Designing a nanobody against the toxin CcdB

This site on CcdB, a toxin from Campylobacterota, poses a problem of mixed chemistry. Leucine, phenylalanine and valine offer greasy surface to bury, while the neighboring loops carry polar and charged groups. A binder has to cover the former while leaving the latter either a partner or access to water.

Target sequence: MAQFDVYPNPNESSAALFPYLVDITNPLHDDLKLRVVVPLCSDGAAIRHLNPIFTIEGKAVYLSVMDIAGVPASLLSKAPVANLSEKHSEIIDAIDFLLNGF

Starting nanobody, 117 residues: QVQLQESGGGLVQPGGSLRLSCAASGFTFSDYDMRWYRQAPGEEREFVAFINKSGDSTNYADSVKGRFTISRDNGKNTLYLQMNSLKPEDTAVYFCVAAFSWQDVSWGQGTQVTVSS

Every structure and binding outcome here is a computed prediction, unsupported by experiment. Residues are numbered sequentially along each chain, without an antibody numbering scheme. Each trial edits the best nanobody so far, called the reference.

In the starting model, the binder's CDR3 loop sets W102 against target F18, L21, P39, D67 and V71, and V105 against target S14, L17 and F18. Binder R35 in CDR1 forms a salt bridge with target D43, while F50 and N59 in CDR2 meet target A45. The binder's framework also takes part, through residues including Y37, F47 and W107.

How does the F50L and S101W variant compare with the reference in affinity? It is predicted to fall far short. In the reference, binder F50 rests on target A45, and S101 in CDR3 only grazes target F18. The variant cannot be placed reliably on the target, so its contacts are unknown. Losing the aromatic ring or crowding the loop with tryptophan could each be responsible. The starting design remains the reference.

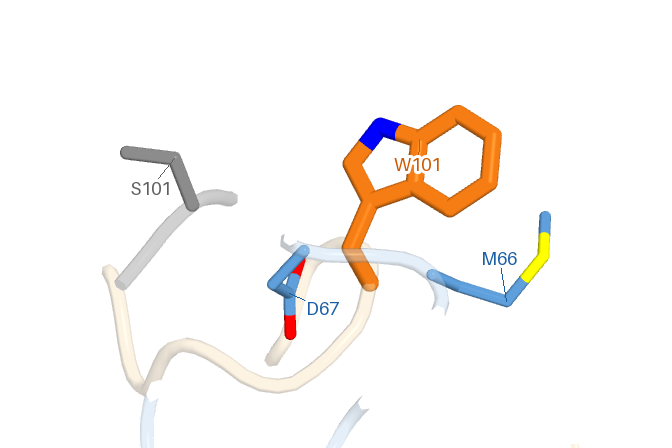
S101W is laid onto the earlier design's pose near target M66 and D67, with the old side chain gray, the new one orange and target residues blue. The close-ups each come from a single predicted structure, whose polar contacts are dashed; the text counts only contacts that most of the models share.

Does a variant with R35F and S101A bind better or worse than the reference? Worse; predicted binding drops. Binder F35 keeps the contact with target L17 and reaches A45, but it cannot replace arginine's salt bridge to target D43. Binder A101 only brushes target F18 and D67. Elsewhere, binder W102 gains hydrogen bonds to target D67, while the framework loses links to target A16, S42 and K59. The missing charge pair at D43 is a plausible cause, though the edits are not separated. Neither is kept.

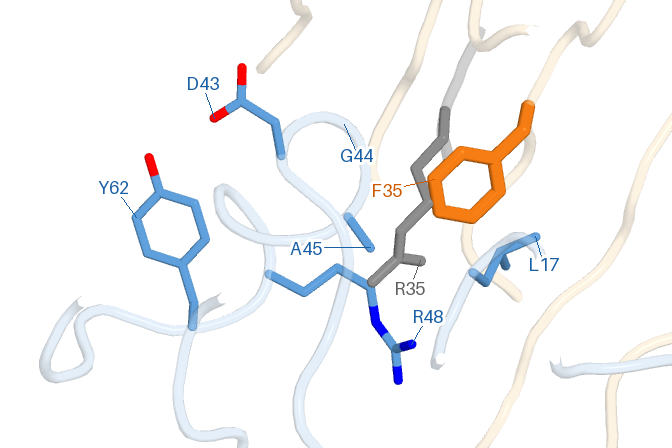
R35F is shown with target residues including L17, D43 and A45.

How do D33N and Q103E change affinity for the target? They are predicted to raise it. Binder position 33 in CDR1 has no lasting contact before or after. Position 103 in CDR3 keeps its hydrogen bond to target N11, made through the binder's backbone and so available to either side chain. The pair removes a negative charge from one loop and adds one to another, but the contacts do not explain the gain. Both edits enter the reference.

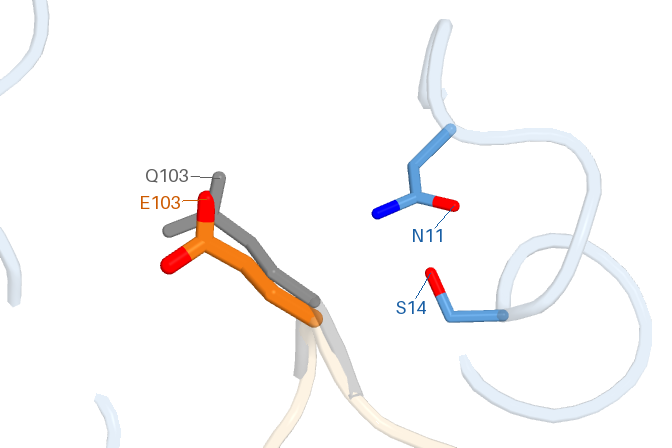
Q103E is shown with target N11 and S14.

What do F29I, S30R and S57V mean for target engagement? The prediction is weaker engagement. Binder positions 29 and 30 in CDR1 and 57 in CDR2 make no persistent contact in either design. A phenylalanine at the start of CDR1 often supports the loop from within, so F29I might disturb its shape, but that is only an inference. The edits are dropped.

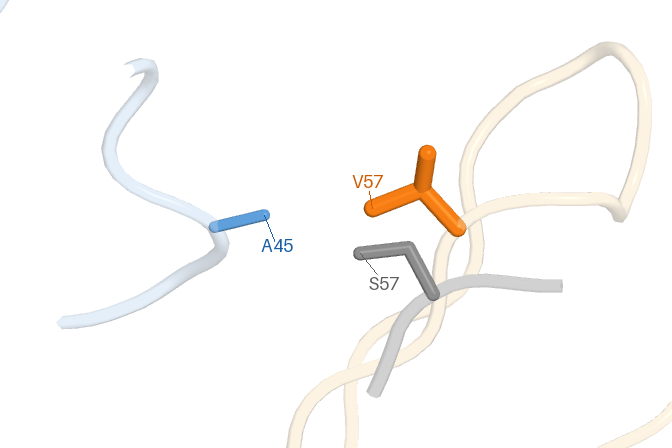
S57V is shown with target A45.

What do T28D and S57V do to affinity? They leave computed affinity about the same. Neither binder position 28 in CDR1 nor position 57 engages the target steadily, with the old side chains or the new. This suggests that valine at 57 is tolerated and that the previous loss owes more to the CDR1 edits made there. The reference stands.

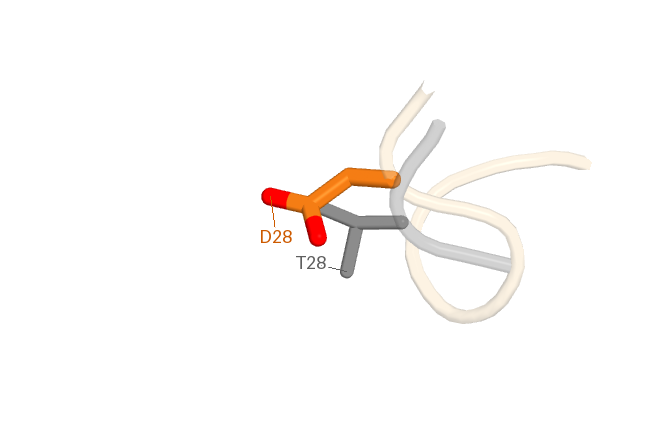
T28D is shown with no target residue close enough to draw.

How does the S54P and S57V variant measure up to the reference? It falls short in predicted affinity. Both CDR2 positions lack stable target contacts before and after, so no lost interaction accounts for the result. Since S57V appears tolerated, suspicion falls on proline, which restricts the backbone and may bend the loop unfavorably. Neither edit is carried forward.

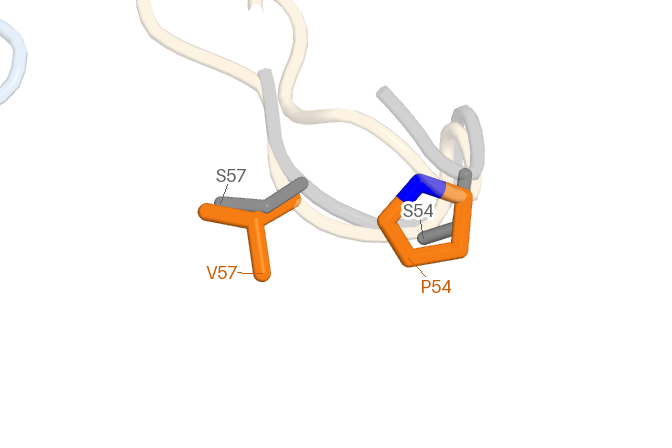
S54P and S57V are shown with no target residue within drawing range.

Would E103L with V105I make a better or a worse binder? Much worse; modelled binding drops sharply. In CDR3, L103 loses the backbone hydrogen bond to target N11 and now scarcely meets it. Binder I105 covers the same target residues as valine, S14, L17 and F18, and binder V97 and W107 gain contact with L17. The extra greasy contact seems not to compensate for a lost polar anchor or a crowded loop, though either edit could be the cause. Both are discarded.

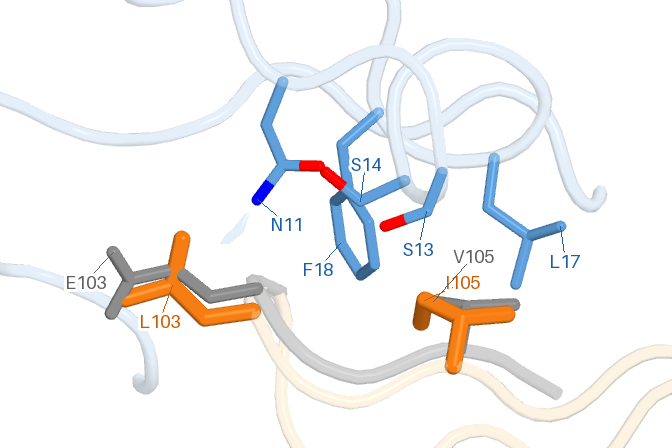
V105I and E103L are shown with target N11, S13, S14, L17 and F18.

How do S57V and A99E change affinity? They are expected to leave it roughly unchanged. Binder position 57 still has no steady partner. In CDR3, A99 only skims target L17, whereas the longer E99 lies against both L17 and F18. It also brings its negative charge near target D67, so better packing and repulsion may offset each other. The reference stays as it is.

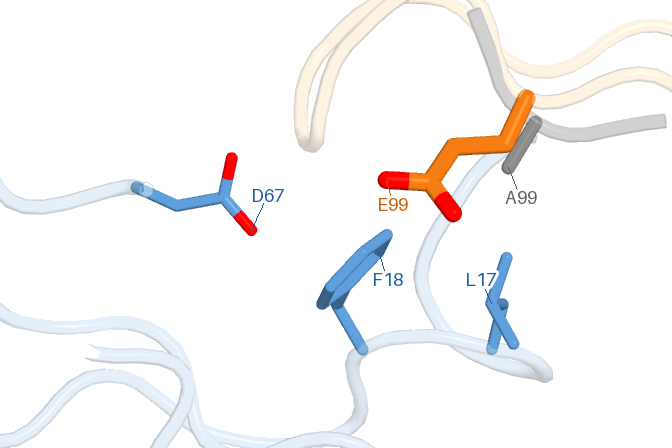
A99E is shown with target L17, F18 and D67.

What is the consequence of F50I, S101G and V105Y for engagement? Far weaker engagement is predicted. The reference has binder F50 on target A45, S101 lightly against target F18, and V105 on target S14, L17 and F18. The variant yields no trustworthy bound arrangement to compare. A lost ring at 50, a floppier backbone at 101 and excess bulk at 105 are all candidate reasons. None of the edits is retained.

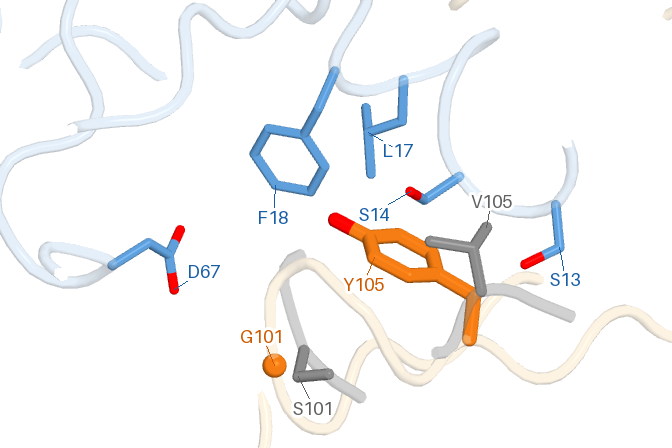
V105Y and S101G are shown with target S13, S14, L17, F18 and D67.

What do R35L, F50H and V105Q do to affinity? They lower predicted affinity greatly. Again the model settles on no dependable placement, so only the old contacts offer clues. Leucine cannot form arginine's salt bridge with target D43, histidine is a more polar neighbor for target A45, and glutamine would bring an amide to the greasy target residues L17 and F18. Any of these could contribute, and the reference is unchanged.

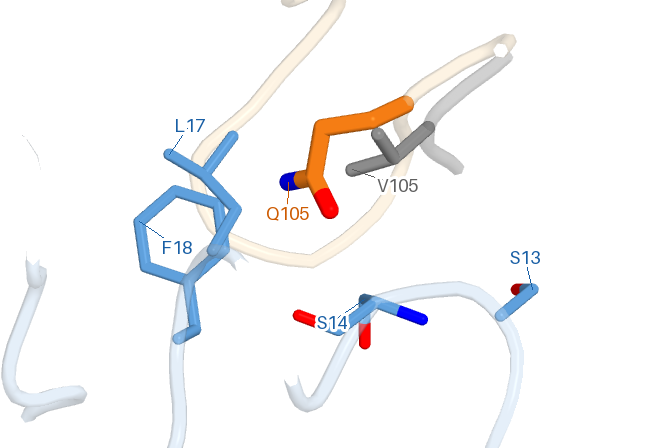
V105Q is laid onto the earlier design's pose beside target S13, S14, L17 and F18.

How does the S30R, Y32A and A99E variant compare with the reference? It is predicted to outperform it. Binder positions 30 and 32 in CDR1 have no regular target contact in either form. E99 again replaces alanine's glancing touch with packing against target L17 and F18, close to the like charge of D67. Binder F47 gains target A45, F50 gains target A46, and Y37 moves its hydrogen bond from target S42 to D43, while bonds to the backbone of target G44 and S13 disappear. Because A99E brings no gain alongside S57V, the CDR1 edits may help indirectly. All three are carried forward.

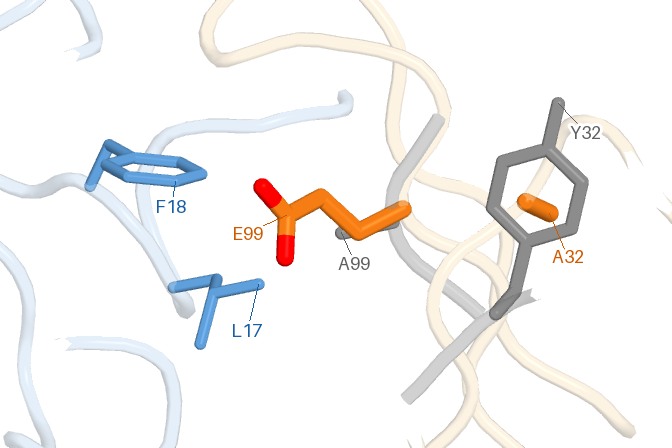
A99E and Y32A are shown with target L17 and F18.

Does the R35V, S57R and N59D variant bind better or worse? Far worse, by prediction. Binder V35 loses the salt bridge to target D43 and hardly reaches L17. Binder D59 gives up asparagine's packing and hydrogen bond at target A45, retaining only a faint contact with the similarly charged target D43. Although R57 finds target I47, the pose shifts, and binder Y37, F47 and F50 lose their newly gained contacts. A weakened hold on this target loop is the likely reason. The edits are set aside.

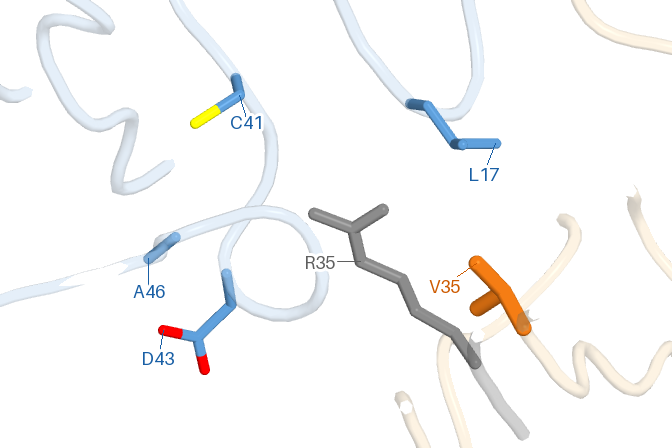
R35V is shown with target L17, C41, D43 and A46.

How do N52Y and E99L change affinity? They are predicted to lower it steeply. Binder position 52 in CDR2 makes no consistent contact either way. L99 keeps target F18 and removes the like charge near D67, but lets go of L17. Despite some new contacts elsewhere, binder F50 loses target A46 and N59 loses target A45. The bulky tyrosine may disturb CDR2, or leucine may fit less well than glutamate. Neither edit is kept.

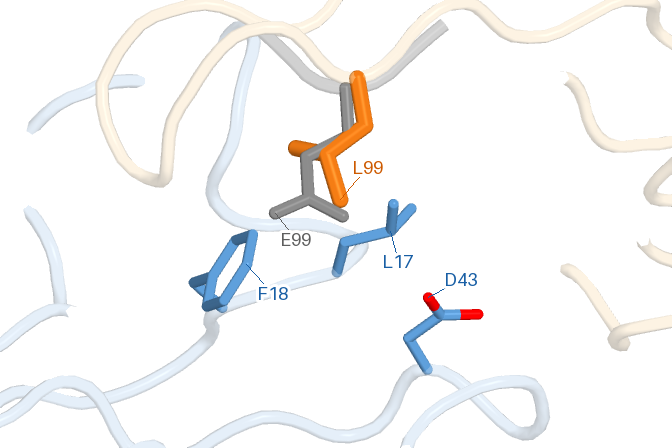
E99L is shown with target L17, F18 and D43.

What follows for target engagement from R35P and N59T? Computed engagement is much weaker. Binder P35 has no salt bridge to target D43 and only a slight touch on L17, and T59 loses both the packing against target A45 and the hydrogen bond to its backbone. Binder V105 also slips off target F18, although it and W107 gain hydrogen bonds to target S13. The same two polar anchors vanish as in the R35V variant, which suggests that at least one matters. The reference holds.

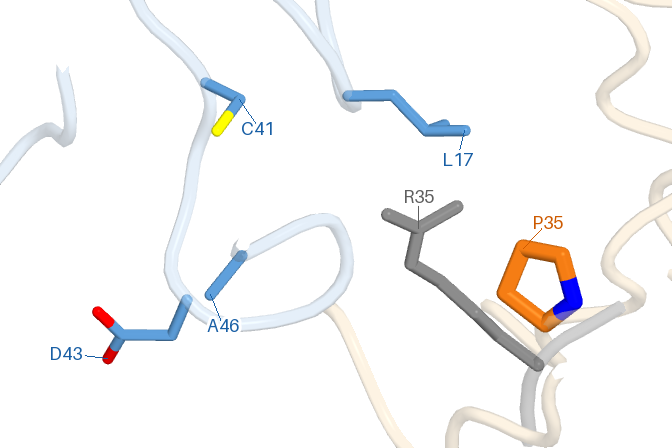
R35P is shown with target L17, C41, D43 and A46.

What do S57V and F100L do to affinity? They raise it in the model. Where binder S57 has no steady partner, V57 now leans on target R48. Position 100 in CDR3 has no lasting contact before or after, while binder R35 adds packing against target D43 and W102 reaches target A69. Earlier variants with S57V show neither the R48 contact nor a gain, so the benefit may depend on F100L or on the edits adopted since. Both edits join the reference.

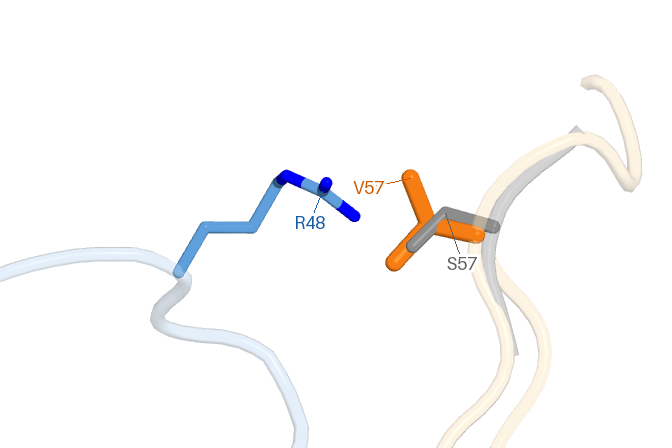
S57V is shown with target R48.

How does the T28D and D104R variant compare with the reference? It matches the reference closely in predicted affinity. Binder position 28 remains out of steady contact, and in CDR3 the light touch of D104 on target S14 disappears with arginine. Even a charge reversal seems tolerable at this margin of the interface. The edits are not adopted.

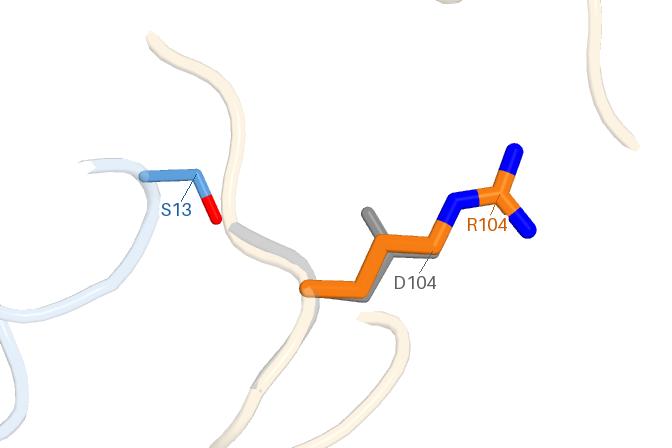
D104R is shown with target S13.

The best design overall comes from the S57V and F100L trial and carries S30R, Y32A, D33N, S57V, A99E, F100L and Q103E. It is predicted to bind far better than the start, with a confidently modelled interface.

Final sequence: QVQLQESGGGLVQPGGSLRLSCAASGFTFRDANMRWYRQAPGEEREFVAFINKSGDVTNYADSVKGRFTISRDNGKNTLYLQMNSLKPEDTAVYFCVAELSWEDVSWGQGTQVTVSS

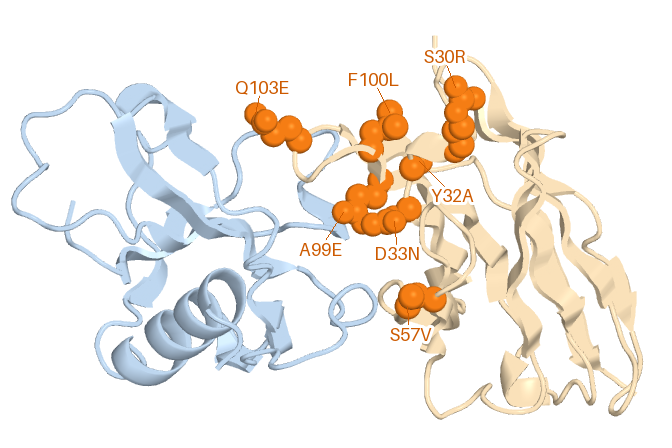
The final complex shows the target in pale blue and the binder in pale orange, with side chains that differ from the start as orange spheres.

For this target, the predictions favor a binder that covers the greasy patch while holding the neighboring loops. Binder W102 spreads a large aromatic ring over target F18, L21, P39, A69 and V71, though no trial tests a substitute. Compact V105 and the long side chain of E99 cover target L17 and F18, and the backbone of E103 bonds to target N11. Along the target loop from D43 to R48, the favored binder residues are a positive R35 for D43, an aromatic F50 over A45 and A46, the N59 amide for the backbone of A45, and a small hydrophobic V57 beside R48. Framework residues Y37, F47 and W107 complete the binder's face.

The predictions disfavor variants that remove the charge at binder position 35, replace F50 or N59, or put a larger or more polar residue at 105. They also give no assurance that swapping glutamate for greasy leucine at 99 or 103 helps, since both such variants fare far worse. Every edit comes in combination with others, so these preferences are inferences from recurring patterns.